# Reshaping a minibinder for a PIN domain protein

The surface this binder covers is mostly helical, with hydrophobic side chains lying among acidic and basic ones. It belongs to a PIN domain-containing protein from Rhodobacterales, and the binder is a 94-residue helical miniprotein. All structures and effects here come from comparing computed models, not from measurement.

Target sequence: MTERVLLDACVLYPTLLRALLLSCARASLFTPLWSPRILAEWSHAAARSGPDEAALVAGEIAILRTAFPDAEITPPNTLTDTLSLPDADDRHVLAAALHGKADALLTANLKDFPTRTLTRHGLLRYEPDSFLCHLRAAPGTDALLLPQVQRAADVLGVTPRSVLKRARLPRLGKALFPG

Starting binder sequence: SNLKKLKKLRKRIKKAKKKYAKKFAGEVEEEFKENGPEFVAEASQIPASEKNPDSLEKQFEEVAEKLEKGEYTVENLVKLIILAVIVLKLIKIV

Predicted starting complex, target first:
């Protein structure tokens, strides 16, 4: 049984982070979960930047739904209404995790999801850097990550370790490119 | 430097889309709306080795030359949009 991880919208926004996470999910290193509202938040953020950004995200969502047909969780509003978080507008994320029987919630917005609250609900909290490092315990994970990081580095004209630092993945960068 | 090249290319692509918008209006735009966004997303998964700024610039210049010659086809609209999406995806890589 793989770990079931609810993906907050913010971890879907950056191209490299999303690609790394989804490569691991395709390899069954974890089971991704999201909700229609999480995908809508991503789509709305892209649309505010313009029509090309909206088109990009619309296509990415279609690809996600095809690749992971069982990942999309719709929690009932009654569950959402019972929850308490620092920002009430984040309750839908926690509700999706609980309704989907997630083992963990992955987010970059740590202040919005206090560990104490998640632990009360039986949920681990991951942030992207430590989560990707955690997945490296499985053999073959580095072979999934390294080519993508190298391609991003080549495109940007910087080192792979620098790309990961810019992506806010410094621990992963040290692990993959020790020096 | 590569990011700067990508941002310049994005501006050039936006200008071309604006310049030829009326030429694509109607049948070409209707055909694109049917399946174009999904096709663009799928095509934008092309390996990064073919996505460097200089290669993308050459591809844009080839499409732009066809547009200057009056080739206002669904194929050329699709190519222009794919370039826009790829360049944007690379600008937002981190």
């Amino acid at each position: 049984m793989t770990e079931r991880v609810l993906l907050d919208a913010c971890v879907l926004y950056p191209t490299l982070l999303r690609a790394l996470l989804l490569s691991c999910a395709r390899a069954s290193l974890f089971t991704p979960l999201w909700s229609p509202r999480i995908l809508a938040e991503w789509s709305h953020a892209a649309a505010r930047s313009g029509p090309d950004e909206a088109a990009l995200v619309a296509g990415e969502i279609a690809i996600l739904r095809t690749a992971f047909p069982d990942a999309e969780i719709t929690p009932p509003n009654t569950l959402t209404d019972t929850l308490s978080l620092p920002d009430a507008d984040d309750r839908h994320v926690l509700a999706a995790a609980l309704h989907g029987k997630a083992d963990a919630l992955l987010t970059a917005n740590l202040k919005d999801f206090p560990t104490r609250t998640l632990t009360r609900h039986g949920l681990l909290r991951y942030e992207p850097d430590s989560f990707l490092c955690h997945l490296r315990a499985a053999p073959g994970t580095d072979a999934l990550l390294l080519p993508q990081v190298q391609r991003a580095a080549d495109v940007l004209g910087v080192t792979p370790r620098s790309v990961l630092k810019r992506a806010r993945l410094p621990r992963l960068g040290k692990a993959l490119f020790p020096g | 430097s590569n990011l700067k090249k990508l941002k310049k290319l994005r501006k050039r692509i936006k200008k071309a889309k604006k310049k030829y918008a009326k030429k694509f209006a109607g049948e070409v735009e209707e055909e694109f709306k049917e399946n174009g966004p999904e096709f663009v997303a799928e095509a934008s998964q092309i390996p990064a080795s073919e996505k460097n700024p200089d290669s993308l610039e050459k591809q844009f210049e080839e499409v732009a030359e066809k547009l200057e010659k009056g080739e206002y086809t669904v194929e050329n609209l699709v190519k222009l949009i794919i370039l826009a999406v790829i360049v944007l995806k690379l600008i937002k890589i981190v």

Each trial changes the current lead, the best binder so far.

## Trial 1: valine in place of Ala48, phenylalanine in place of Val94

Binder loop residue Ala48 touches target Arg151, and the terminal Val94 meets target Arg166 and Ala167. What does enlarging both do?

Predicted affinity is higher, and both changes are kept. Val48 still meets Arg151, while Phe94 also reaches target Leu156 and Val163, though some packing is lost elsewhere. Extra hydrophobic burial may help, but neither change can be credited alone.

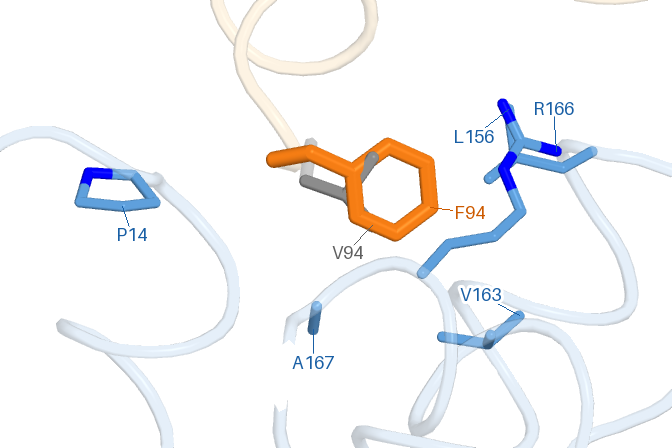
Phenylalanine (new, orange) in place of Val94 (old, gray), with target Pro14, Leu156, Val163, Arg166 and Ala167 in blue. Here and below, any dashes link polar atoms that lie close in one sampled model; a bond that most other predictions lack is treated as absent in the text.

## Trial 2: arginine in place of Lys17

Lys17, in the binder's first helix, forms a salt bridge with target Asp52. How does another positive side chain compare?

It ranks lower, so lysine stays. Arginine keeps the bridge and also rests against Asp52, which leaves the decline unexplained by contacts.

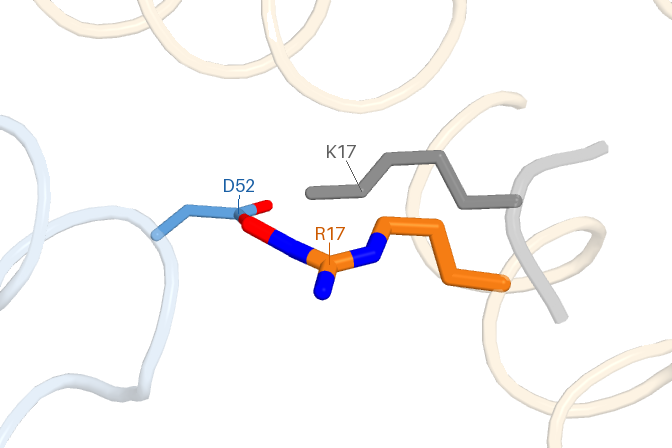
Arginine in place of Lys17, with target Asp52.

## Trial 3: lysine in place of Glu30, valine in place of Phe94

Glu30, in the binder's second helix, has no lasting target contact, while Phe94 lies against target Leu156, Val163, Arg166 and Ala167. What follows from reversing the charge and removing the ring?

Predicted binding is about the same, and the current lead stands. Lys30 stays off the target, and Val94 gives up Leu156 and Val163. The ring may be dispensable, although Lys30 or new contacts elsewhere could mask its loss.

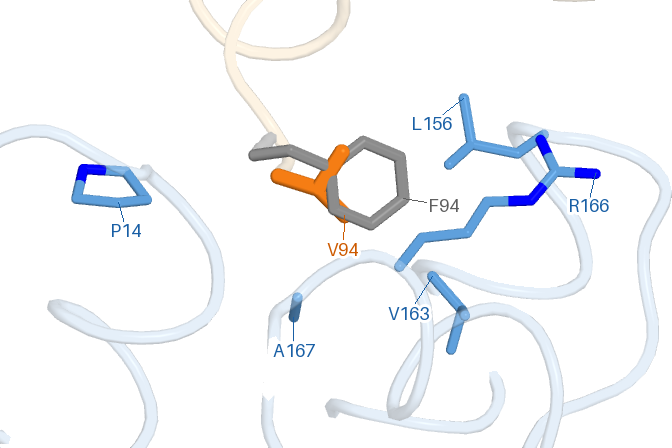
Valine in place of Phe94, with target Leu156, Val163, Arg166 and Ala167.

## Trial 4: phenylalanine in place of Leu90, leucine in place of Phe94

Leu90, in the binder's fourth helix, touches target Val155, and Phe94 covers the patch around target Val163. What if they trade side chains?

Predicted affinity is far lower, and the swap is dropped. Phe90 still meets Val155, but Leu94 misses Val163, and binder Lys89 and Lys92 lose backbone hydrogen bonds to target Thr15. Since valine was tolerated at 94, a plausible but untested cause is that the ring at 90 displaces the helix.

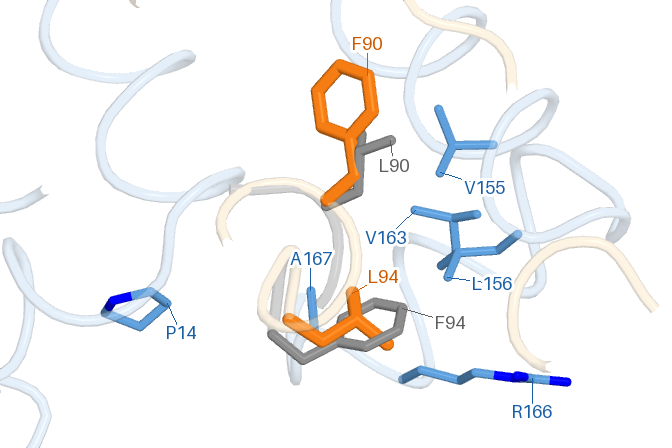
Phenylalanine in place of Leu90 and leucine in place of Phe94, with target Val155, Leu156 and Val163.

## Trial 5: glutamine in place of Lys92

Lys92 ends the binder's fourth helix and makes backbone hydrogen bonds with target Thr15. Does a neutral, polar side chain matter here?

The change is predicted to destabilize the complex greatly and is discarded. Gln92 keeps those bonds, so the contacts offer no explanation.

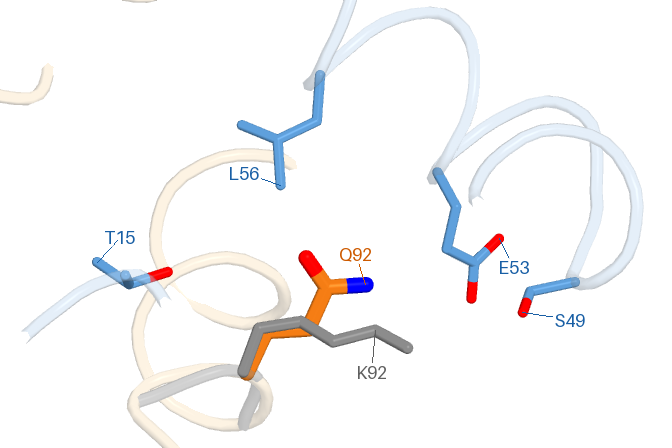
Glutamine in place of Lys92, with target Thr15, Ser49, Glu53 and Leu56.

## Trial 6: glutamine in place of Ala84

Ala84, in the binder's fourth helix, makes no consistent contact with the target. What does a longer, polar side chain do?

Predicted binding is stronger, and Gln84 joins the current lead. It lies against target Asp52 and hydrogen-bonds to it. The likely benefit is an amide that can reach a carboxylate too distant for alanine.

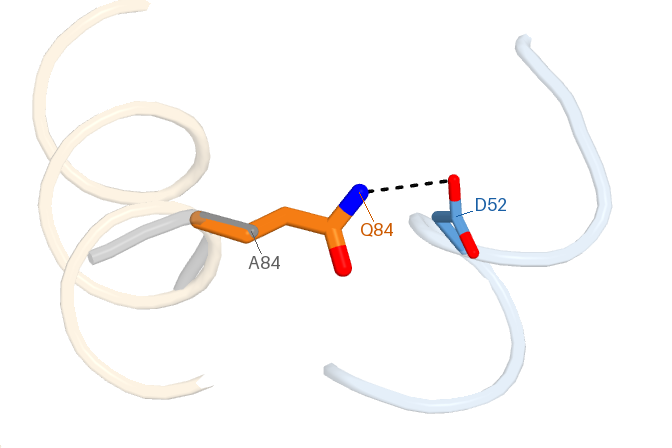
Glutamine in place of Ala84, with target Asp52.

## Trial 7: phenylalanine in place of Val85, histidine in place of Lys92

On the same binder helix, Val85 only grazes target Leu56, while Lys92 touches target Tyr13 and bonds with Thr15. How do rings fare at these positions?

The design ranks higher, and both changes carry forward. Phe85 covers target Ala55 and Leu56, and His92 keeps the Thr15 bonds but leaves Tyr13. Fuller coverage of a hydrophobic patch could explain the gain, though neither change is isolated.

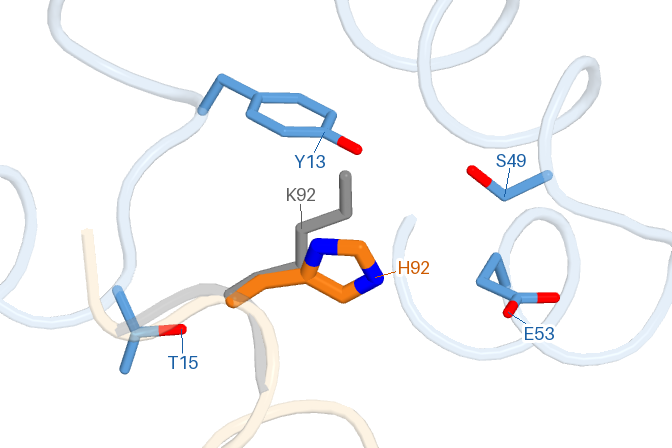
Histidine in place of Lys92, with target Tyr13, Thr15, Ser49 and Glu53.

## Trial 8: isoleucine in place of Leu88

Leu88, in the binder's fourth helix, sits against target Asp52 and Glu53. Does moving its branch point matter?

Predicted affinity is essentially unchanged, so leucine remains. Ile88 keeps these neighbors and adds target Leu56, suggesting that either shape fits.

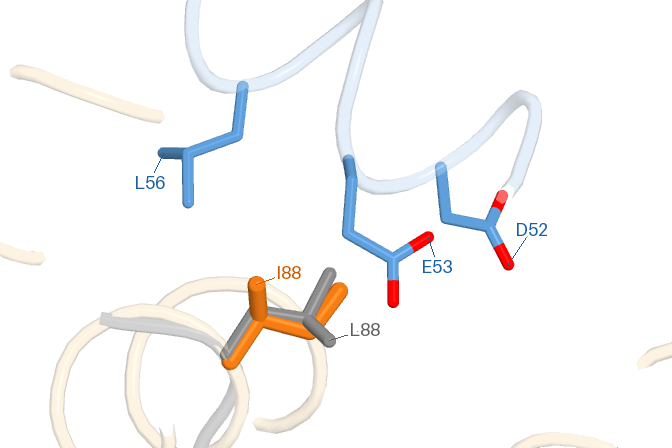
Isoleucine in place of Leu88, with target Asp52, Glu53 and Leu56.

## Trial 9: arginine in place of Ala41

Ala41, in the binder's second helix, touches target Ile63 in the current lead. What happens with a long, charged side chain?

The ranking holds level, and alanine is retained. Arg41 also touches Ile63 but forms no salt bridge, so its charge probably goes unused.

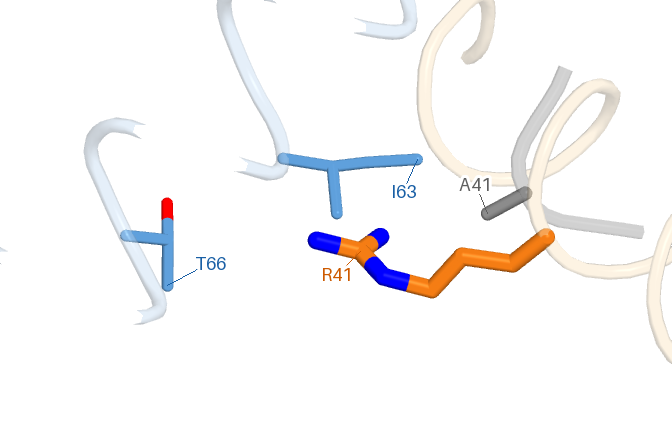
Arginine in place of Ala41, with target Ile63 and Thr66.

## Trial 10: valine in place of His92

Binder His92 makes backbone hydrogen bonds with target Thr15. How does a small hydrophobic residue compare?

Predicted binding is similar, and histidine stays. Val92 keeps the backbone-to-backbone bond, loses the other link to Thr15 and gains contact with target Tyr13, perhaps an even trade. Positive charge thus seems unnecessary here, so its loss alone is a poor explanation for the glutamine result.

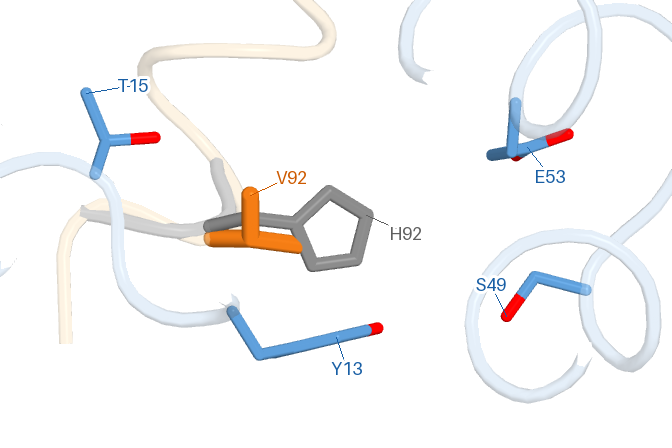
Valine in place of His92, with target Tyr13, Thr15, Ser49 and Glu53.

## Trial 11: isoleucine in place of Pro53, histidine in place of Gln84

Pro53, in the binder's third helix, brushes target Val155, and binder Gln84 rests on target Asp52. What is the joint effect?

Predicted binding is weaker, and neither change is kept. Ile53 has no stable target contact, while His84 still meets Asp52. Histidine may suit the carboxylate less than a flexible amide does, or removing proline may alter the backbone. The trial cannot separate these possibilities.

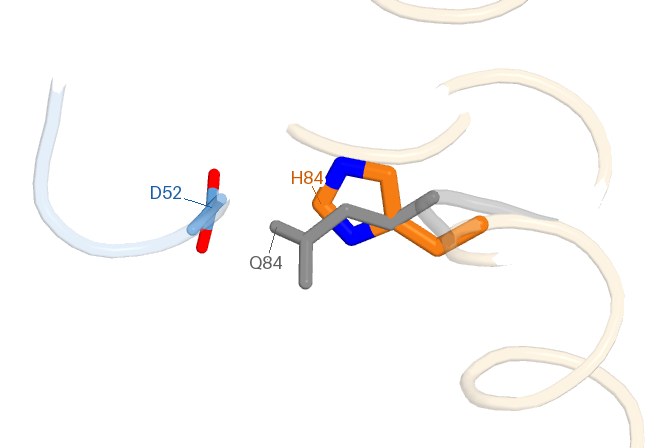
Histidine in place of Gln84, with target Asp52.

## Trial 12: phenylalanine in place of Leu6

Leu6, in the binder's first helix, makes only glancing contact with target Leu156. What does an aromatic ring do here?

It is predicted to stabilize the complex and enters the current lead. Phe6 settles against target Val155. Binder Asn2 also gains a backbone hydrogen bond with target Leu156, and binder Arg10 a salt bridge with target Asp52. The larger side chain may seat this helix more snugly.

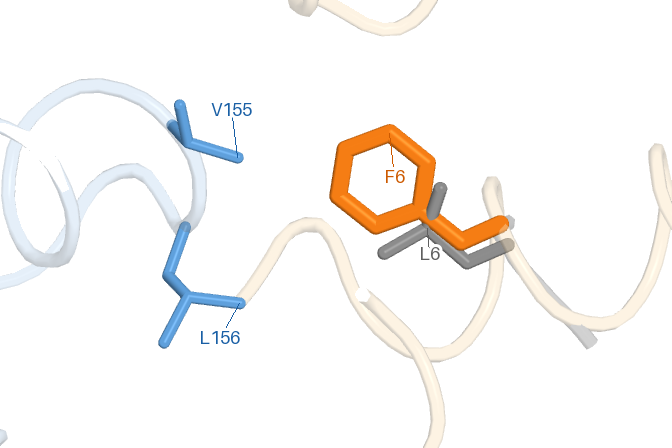
Phenylalanine in place of Leu6, with target Val155 and Leu156.

## Trial 13: isoleucine in place of Leu88

Binder Leu88 still lies against target Asp52 and Glu53. Does isoleucine behave differently now that the binder carries Phe6?

The design ranks about the same, and leucine is kept. Ile88 again adds target Leu56, showing that an extra contact need not raise predicted affinity.

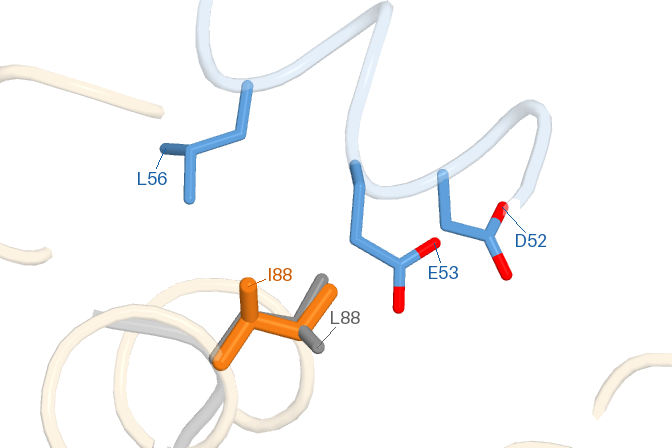
Isoleucine in place of Leu88, with target Asp52, Glu53 and Leu56.

## Trial 14: serine in place of Ile93

In the binder's tail, Ile93 touches target Ala152 and Leu156 and shares a backbone hydrogen bond with target Leu16. What if it becomes small and polar?

Predicted affinity hardly moves, and the current lead stands. Ser93 loses the hydrophobic contacts but keeps the bond. The backbone may matter most here, or new contacts, such as binder Phe6 with target Leu156, may compensate.

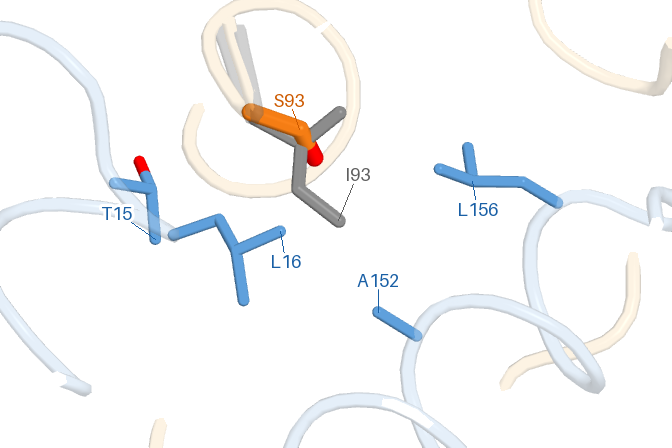
Serine in place of Ile93, with target Thr15, Leu16, Ala152 and Leu156.

## Trial 15: methionine in place of Phe32, valine in place of Pro37

In the binder's second helix, Phe32 contacts target Ala55, and Pro37 contacts target Ala62. How does this pair of changes fare?

Predicted affinity is higher, and both are adopted. Met32 only skims Ala55, and Val37 stays on Ala62, so contacts do not account for the gain. Valine restores a backbone NH that might steady the helix, but methionine could also be responsible.

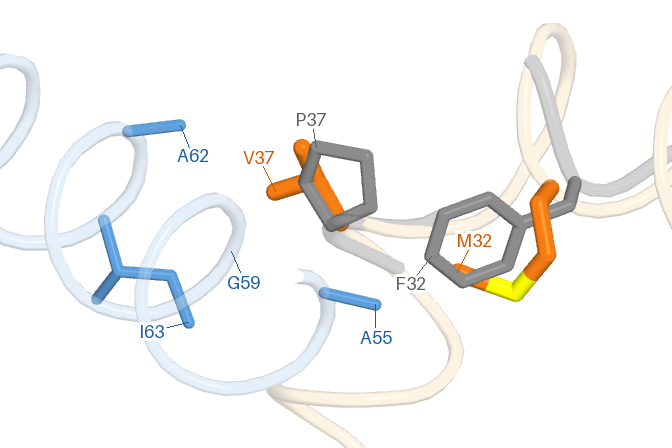
Methionine in place of Phe32 and valine in place of Pro37, with target Ala55, Gly59, Ala62 and Ile63.

## Trial 16: isoleucine in place of both Leu88 and Leu90

Binder Leu88 meets target Asp52 and Glu53, and binder Leu90 meets target Val155. What comes of rebranching both?

Predicted stability is much the same, so both leucines remain. Ile88 adds target Leu56 and Ile90 holds Val155, while binder Ile93 loses target Ala152. Both positions appear to accept aliphatic residues of this size.

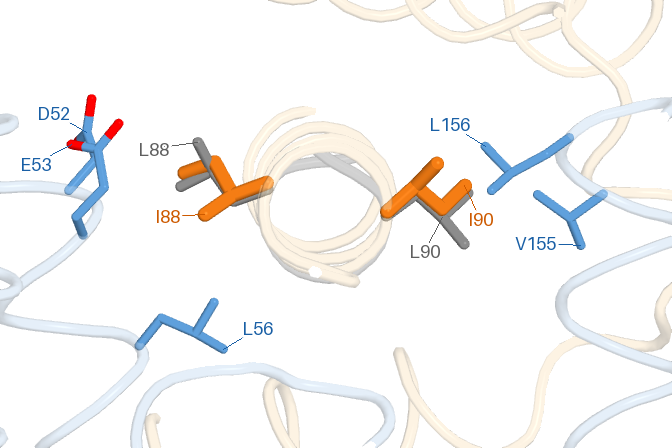
Isoleucine in place of Leu88 and Leu90, with target Asp52, Glu53, Leu56, Val155 and Leu156.

## The resulting design

The best design is the one from trial 15, which ranks far higher than the start and has a confidently predicted interface. It carries Phe6, Met32, Val37, Val48, Gln84, Phe85, His92 and Phe94.

Final binder sequence: SNLKKFKKLRKRIKKAKKKYAKKFAGEVEEEMKENGVEFVAEASQIPVSEKNPDSLEKQFEEVAEKLEKGEYTVENLVKLIILQFIVLKLIHIF

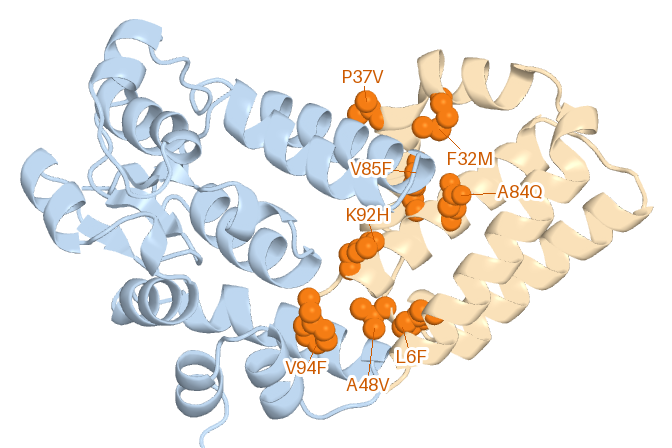
The whole final complex, with the target pale blue, the binder pale orange and side chains that differ from the start as orange spheres.

## What this target wants from a binder

The predictions favor hydrophobic coverage of two target patches. Binder Phe6, Leu90 and Phe94 cover the one formed by Val155, Leu156 and Val163, while binder Val37, Val40 and Phe85 line the target helix from Ala55 to Ile63. Among these, only the ring at 6 shows a benefit on its own.

The acidic target residues suit positive or hydrogen-bonding partners: binder Lys17 and Gln84 for Asp52, Arg10 for Glu53, and Lys89 for Glu60. The binder backbone at 89, 92 and 93 is best kept in reach of target Thr15 and Leu16. There is latitude for isoleucine at 88, valine at 92, serine at 93 and arginine at 41, none with a predicted gain.

The models disfavor arginine at 17 and, strongly, glutamine at 92. They also disfavor binder Ile53 combined with His84 and, strongly, Phe90 combined with Leu94.